The target is H/ACA ribonucleoprotein complex subunit 2.

Target sequence: MTKEKKPKMSLGEEADQSVIEPSDQPQPSYEERCKFLNPIAAPLAGRKLTKKIYKLIKKSAKQPKFWSGLKDVQKRLRLETTGLVIFAGDVLPIDIYSHLPAVCEDRDIPYCYVPSKDDLGTAMGVKRSVICVFIGLNDGLQEAYDEVASEIGSLPKTFE

Starting minibinder sequence: QNYAFEALLNTIKYKIEYYEYSPKERKKLKRLVKKLEKAIKKYVGGDYSKSVRKDIIKYIKEITKILKGGGTLKRLIKYVIRILKQ

Here is the predicted structure of the unmutated complex.
């Protein structure tokens, strides 16, 4: 019988939970994010469009015509005639926003999903998850806004 | 599969609240939505009987005779009916 006192595992060493790649980005890849998409997350922005969307959000979040969160986005959809809506595709339960694609289409507001609510929050510069945003057209952002709007408009429609 | 039923209900409820209908139409829509929701709850809860599936389809069809809107709602309805007929 051994009375050996086991050394306490350190979290740095415990990255040994077969974290074979300790130098990996702490954020999952685009493909890994997509594994957690809910069933209604379409149309989904591809990798390149997602990056453009995050850049536009980063700039727009500092401007007056930018809203985030379910309540504010729904209000803007009733009030605005121009804008873009971005949903996070890994949100559950879907009851939260499952009606909003139809609302966007009825209002002729371009919309799409990006893979992750965490990445959407990061793009806004906040440390919390963000479910959805409404991006208005702000001064100095016309070209970036128009490019994103055009690319969203060419995506397949939801429930096709 | 249950996500489509939830999306359909939420979409119909939103349209009833925010779109223009006569008082008579709105009253009928609210009654039909309650019946649809009850039938969907049975189906989602495990009652896959032909009578439950027929009720859901029947209420969807009655609602769409009144309800305004297009694109996404029509595609979602088609998707739901496809599920029910599998």
């Amino acid at each position: 019988m051994t009375k050996e006192k086991k050394p306490k595992m350190s979290l740095g060493e415990e990255a040994d939970q077969s974290v074979i790649e300790p130098s990996d980005q702490p954020q999952p890849s685009y493909e890994e994010r997509c594994k957690f998409l809910n069933p209604i997350a379409a149309p989904l922005a591809g990798r390149k469009l997602t990056k453009k969307i995050y850049k536009l959000i980063k700039k727009s979040a500092k401007q007056p015509k930018f809203w985030s969160g379910l309540k504010d986005v729904q209000k803007r959809l009733r009030l605005e005639t121009t804008g873009l809506v971005i949903f996070a595709g890994d949100v559950l339960p879907i009851d939260i926003y499952s009606h909003l694609p139809a609302v966007c289409e009825d209002r002729d507001i371009p919309y799409c999903y990006v893979p992750s609510k965490d990445d959407l929050g990061t793009a806004m510069g906040v440390k919390r998850s963000v479910i959805c945003v409404f991006i208005g057209l702000n001064d100095g952002l016309q070209e970036a806004y128009d490019e994103v709007a055009s690319e969203i408009g060419s995506l397949p429609k939801t429930f096709e | 599969q249950n996500y489509a039923f939830e999306a359909l209900l939420n979409t119909i409820k939103y349209k009833i609240e925010y779109y223009e209908y006569s008082p008579k139409e709105r009253k009928k829509l609210k009654r039909l939505v309650k019946k649809l929701e009850k039938a969907i709850k049975k189906y989602v809860g495990g009652d896959y009987s032909k009578s439950v599936r027929k009720d859901i389809i029947k209420y969807i069809k009655e609602i769409t005779k009144i309800l305004k809107g297009g694109g996404t709602l029509k595609r979602l309805i088609k998707y739901v009916i496809r599920i029910l007929k599998q």

All structures and outcomes described here came from computed predictions, not from measurements.

The first step made the replacement Y18K in helix 1 of the starting binder, which served as the template. Tyr18 had only grazed the target's Arg78. Predicted binding was essentially unchanged. Lys18 sat near the like charge of target Arg107, and the binder shifted, trading some contacts for others, which may have offset any repulsion. The replacement was not kept.

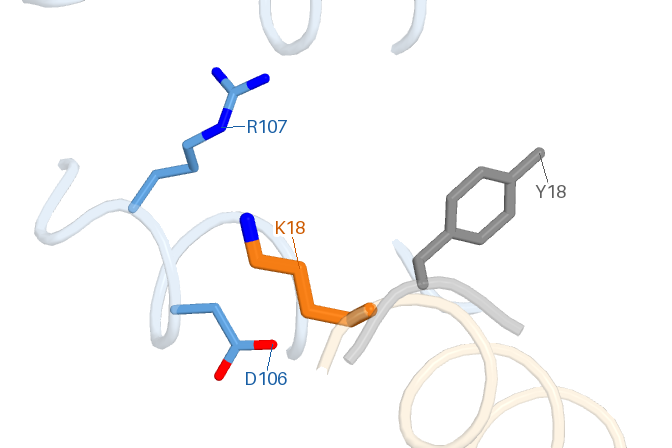
Y18K near target Asp106 and Arg107, with the old binder laid onto the new pose, the old side chain gray, the new one orange and target residues blue. Here and below, any dashes link polar atoms that lie close in one sampled model; the text counts only contacts that most of the models share.

T72G removed a helix 4 side chain that lay against target Ala102 and Thr158 and hydrogen-bonded to Glu105. The variant came out behind in the prediction, so Thr72 stayed. Gly72 held only the backbone hydrogen bond to Glu105, suggesting that threonine's hydroxyl or packing mattered. Glycine may also have loosened the helix.

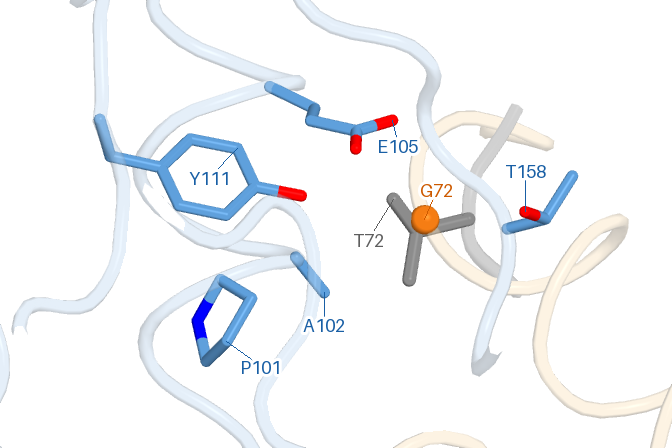
T72G with target Ala102, Glu105 and Thr158.

L76P changed a helix 4 leucine that rested on target Phe159. It was computed to be strongly unfavorable and was dropped. The binder could no longer be placed reliably on the target. Proline lacks the backbone amide hydrogen a helix needs, so it may have distorted the helix besides removing leucine's packing.

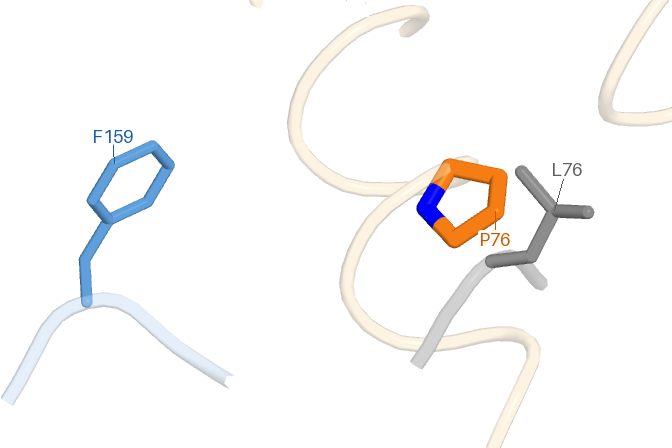
L76P beside target Phe159.

In helix 1, Y14S replaced a tyrosine that leaned on target His99 and Val103. The prediction came out level with the template, which was retained. Ser14 touched only His99, and the binder moved, bringing its Ala7 against target Ile94 and Asp95 while losing hydrogen bonds elsewhere. The ring seemed dispensable in this template.

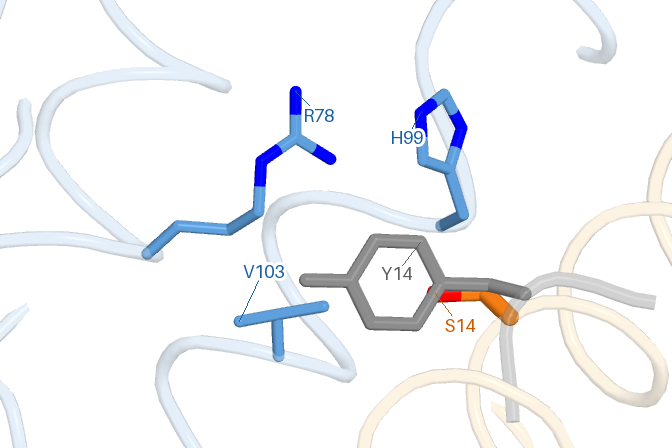
Y14S with target Arg78, His99 and Val103.

The next step, Y79N, altered a helix 4 tyrosine in contact with target Phe159. This variant was predicted to bind worse and was set aside. No dependable bound arrangement emerged, perhaps because a short, polar amide could not supply the broad packing surface of a ring.

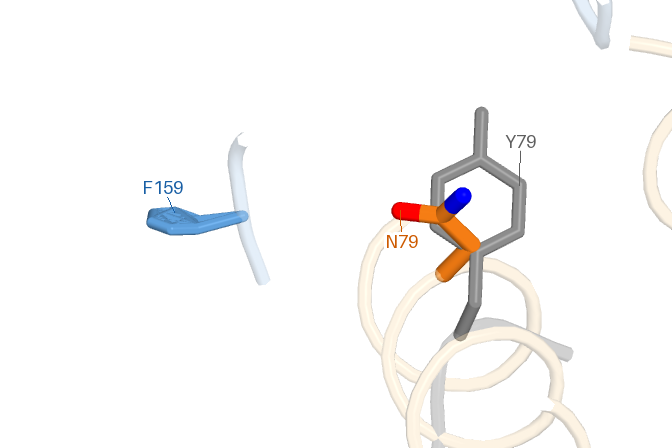
Y79N beside target Phe159.

Y14L put leucine where the binder's tyrosine met target His99 and Val103. The replacement was expected to hurt, and Tyr14 remained. Leu14 reached the same neighbors, but the binder shifted and its Arg75 lost a salt bridge to target Glu105. Since serine had been tolerated, the missing hydroxyl may have mattered more than size, though the local contacts did not show why.

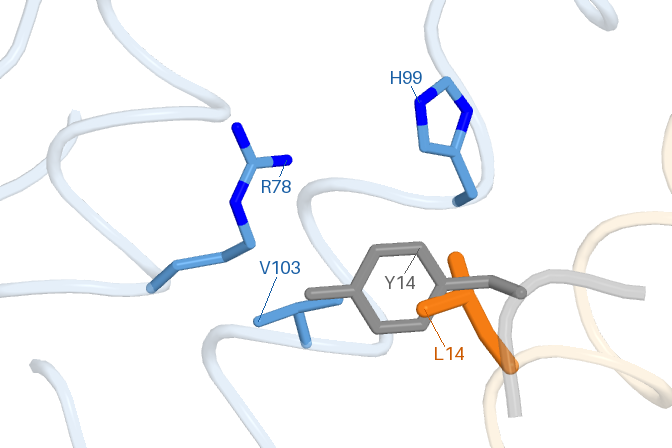
Y14L with target Arg78, His99 and Val103.

L76A shortened the helix 4 leucine lying against target Phe159. It fell far behind the template in the prediction and was discarded. The binder's placement again became uncertain. Alanine suits helices well, so this result pointed to a need for leucine's nonpolar bulk, whether against the target or within the binder's own fold.

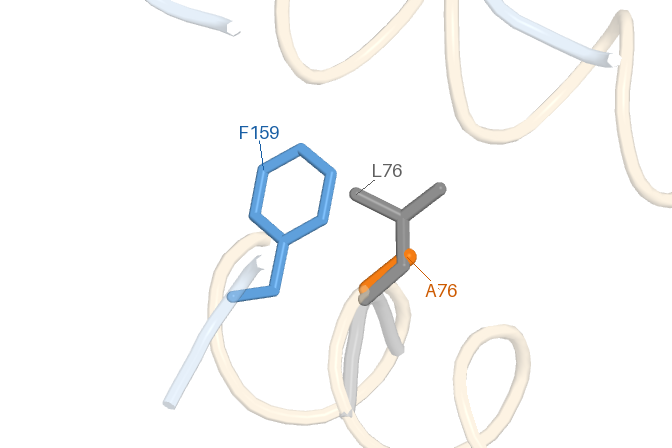
L76A laid onto the earlier design's pose, beside target Phe159.

G71F added a side chain in helix 4, where Gly71 had made only glancing contact with target Glu105. The variant was predicted to bind far better and became the template. Phe71 nestled among target Ala42, Pro43, Lys157 and Phe159, while its backbone hydrogen-bonded to Glu105. The ring probably filled a largely nonpolar site that glycine had left empty. The binder also shifted, its Tyr3 moving from target Pro39 to Pro93 and Asp95.

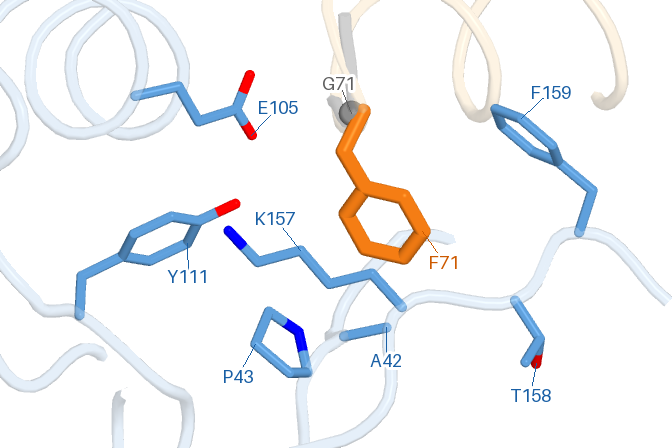
G71F among target Ala42, Pro43, Glu105, Lys157 and Phe159, with the old binder laid onto the new pose.

F71Y added a hydroxyl to that ring, which lay among target Ala42, Pro43, Lys157 and Phe159. The change was computed to be unfavorable, so Phe71 was carried forward. Tyr71 kept the contact with Lys157 and the backbone bond to target Glu105 but lost the remaining packing. The site likely accommodated a polar tip poorly.

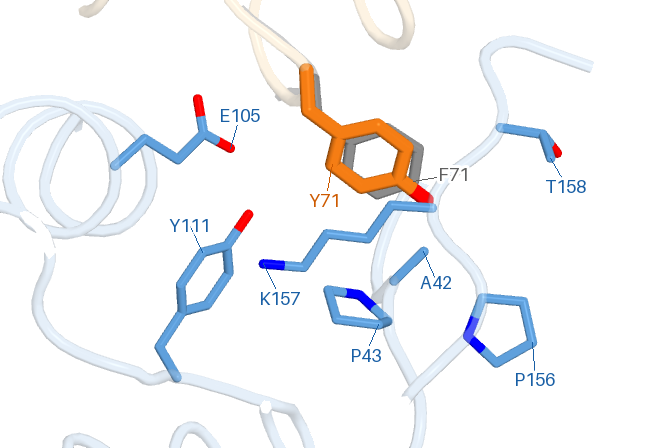
F71Y with target Ala42, Pro43, Glu105 and Lys157.

Y14F took the hydroxyl off the binder's Tyr14, which in this template touched target His99, Ala102, Val103 and Asp106 and hydrogen-bonded to that aspartate. The prediction put the variant far behind, and it was not adopted. Phe14 retained only His99 and Val103, and the binder's Tyr18 also lost its hold on Asp106. New hydrogen bonds earlier in helix 1 did not compensate, suggesting that the hydroxyl anchored this end of the helix.

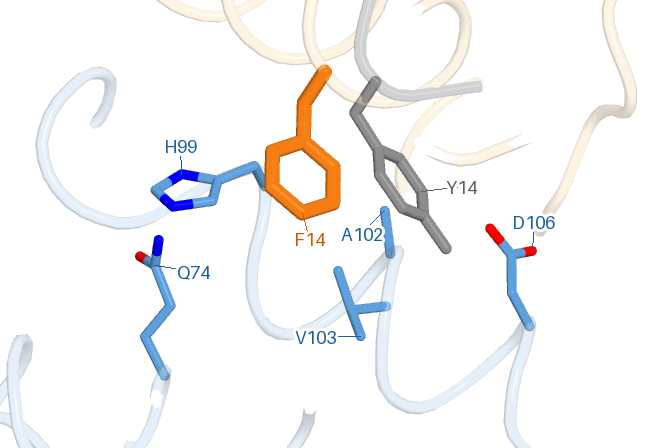
Y14F with target His99, Ala102, Val103 and Asp106.

In the binder's N-terminal loop, Y3T replaced a tyrosine resting against target Pro93 and Asp95. It was computed to be roughly neutral, leaving the template as it was. Thr3 touched the same residues, so an aromatic ring appeared unnecessary here.

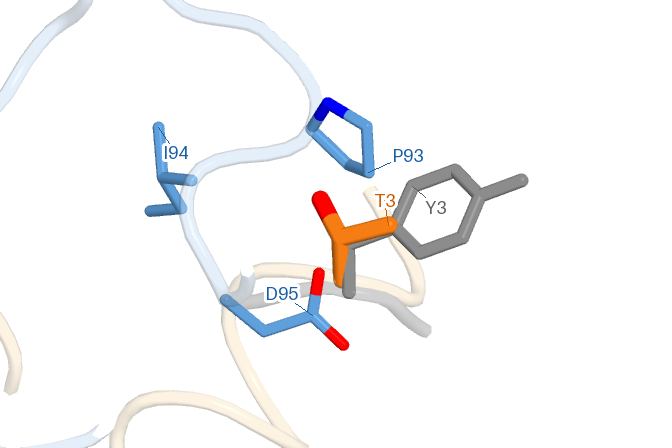
Y3T with target Pro93, Ile94 and Asp95.

Y3R exchanged the same tyrosine, still against target Pro93 and Asp95, for arginine. This replacement was expected to help and joined G71F in the template. Arg3 preserved the packing and added a salt bridge to Asp95. Because uncharged threonine had made no clear difference, the complementary charge was the likely source of the gain.

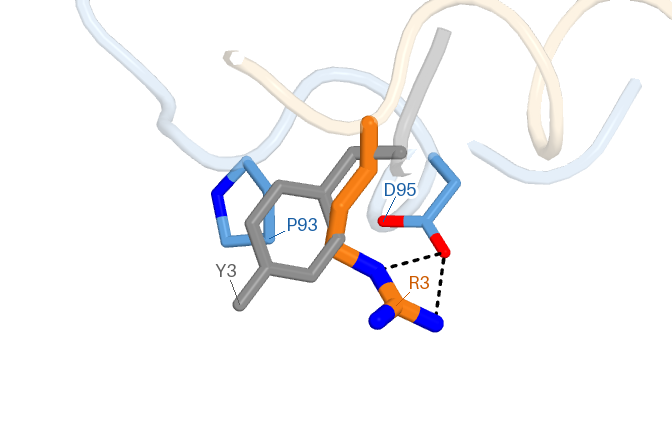
Y3R with target Pro93 and Asp95.

Y79Q changed the helix 4 tyrosine that by now lay on target Pro39 and Ile94. The variant was predicted to bind much worse, and Tyr79 was kept. Gln79 reached Pro39 but not Ile94, and the binder's Glu6 and Ala7 lost contact with target Asp95. As with asparagine, a polar amide seemed a poor substitute for a ring facing nonpolar residues.

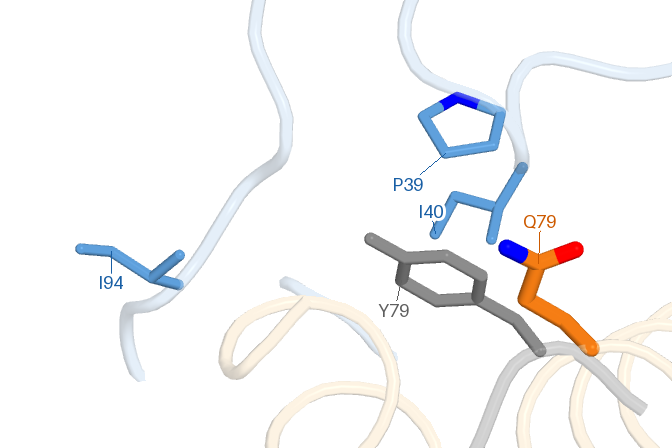
Y79Q with target Pro39, Ile40 and Ile94.

T11V swapped a hydroxyl for a methyl group in helix 1, where Thr11 lightly brushed target Ser98, His99 and Ala102. Little changed in predicted binding, and the template stood. Val11 settled against Ser98 and new hydrogen bonds formed nearby, but the binder's Tyr14 lost contact with His99. These changes may have cancelled out.

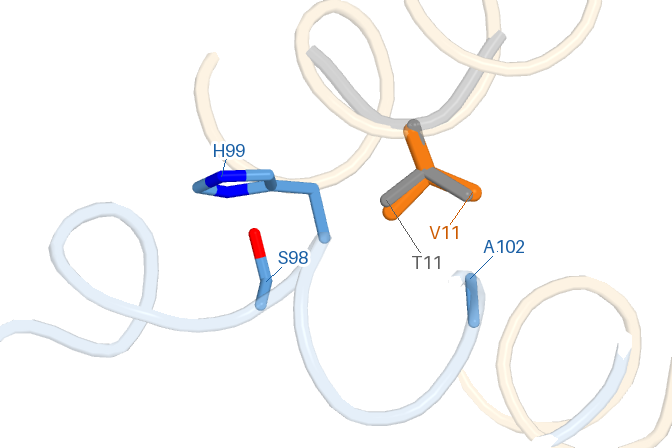
T11V with target Ser98, His99 and Ala102.

L76H placed histidine at the helix 4 position where leucine now met target Ile40. It was expected to hurt greatly and was rejected. No reliable model of the complex resulted. Together with proline and alanine, the polar ring suggested that this position needed both bulk and hydrophobicity.

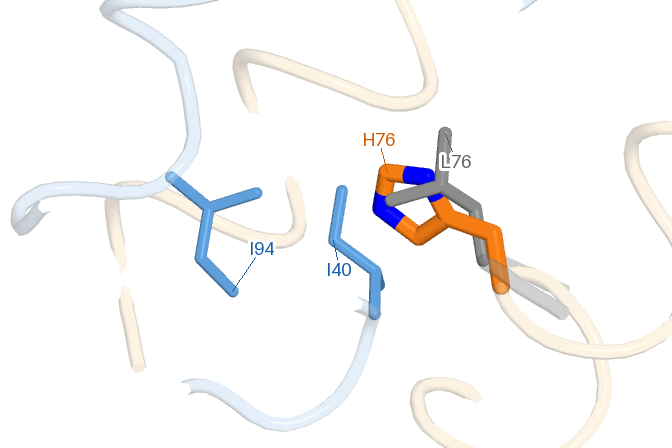
L76H laid onto the earlier design's pose, near target Ile40 and Ile94.

F71S put a small polar residue in place of the binder's ring amid target Ala42, Pro43, Lys157 and Phe159. This step came out far behind in the prediction, so Phe71 stayed. Ser71 hydrogen-bonded to target Glu105 through both backbone and side chain, but the ring's packing vanished, as did the bond from binder Arg75 to the backbone of target Pro39. The added hydrogen bond apparently could not replace buried nonpolar surface.

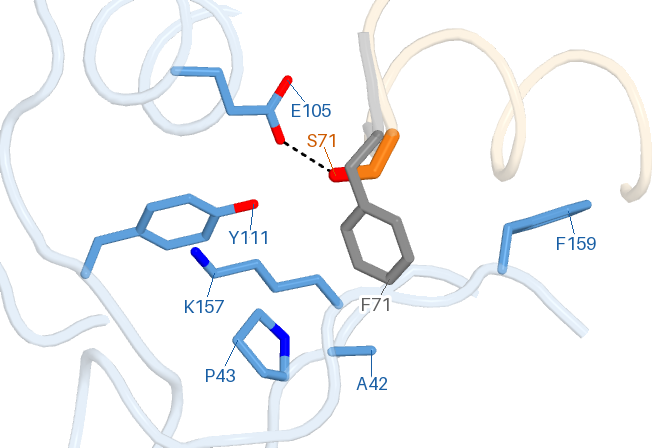
F71S with target Ala42, Pro43, Glu105, Lys157 and Phe159.

The best design was G71F+Y3R, which had a confidently modelled interface and was predicted to bind far better than the start.

Final sequence: QNRAFEALLNTIKYKIEYYEYSPKERKKLKRLVKKLEKAIKKYVGGDYSKSVRKDIIKYIKEITKILKGGFTLKRLIKYVIRILKQ

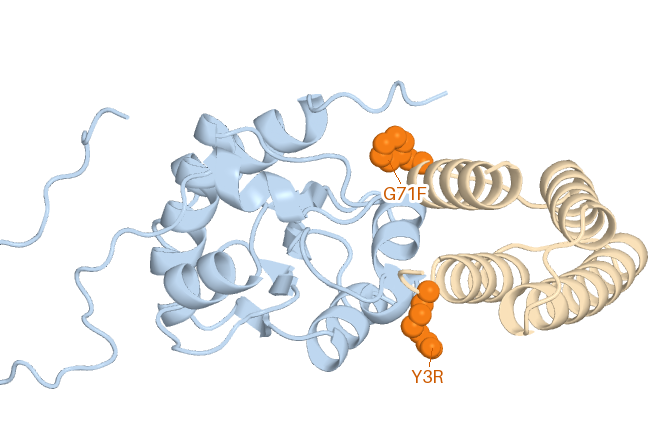
The final complex, with the target pale blue, the binder pale orange and its Arg3 and Phe71 side chains as orange spheres.

The predictions favored a binder with large hydrophobic side chains along helix 4: phenylalanine at 71 against target Ala42, Pro43, Lys157 and Phe159, leucine at 76 against target Ile40, and tyrosine at 79 across target Pro39 and Ile94. They also favored polar partners for the target's acidic residues, with binder Arg3 pairing with Asp95 and the hydroxyls of binder Thr72 and Tyr14 bonding to Glu105 and Asp106, respectively. Binder positions 11 and 18 tolerated the replacements tried without benefiting. The changes to avoid, by these predictions, were a small or hydroxyl-bearing residue at 71, glycine at 72, a small, polar or helix-breaking residue at 76, an amide at 79, and a purely nonpolar side chain at 14.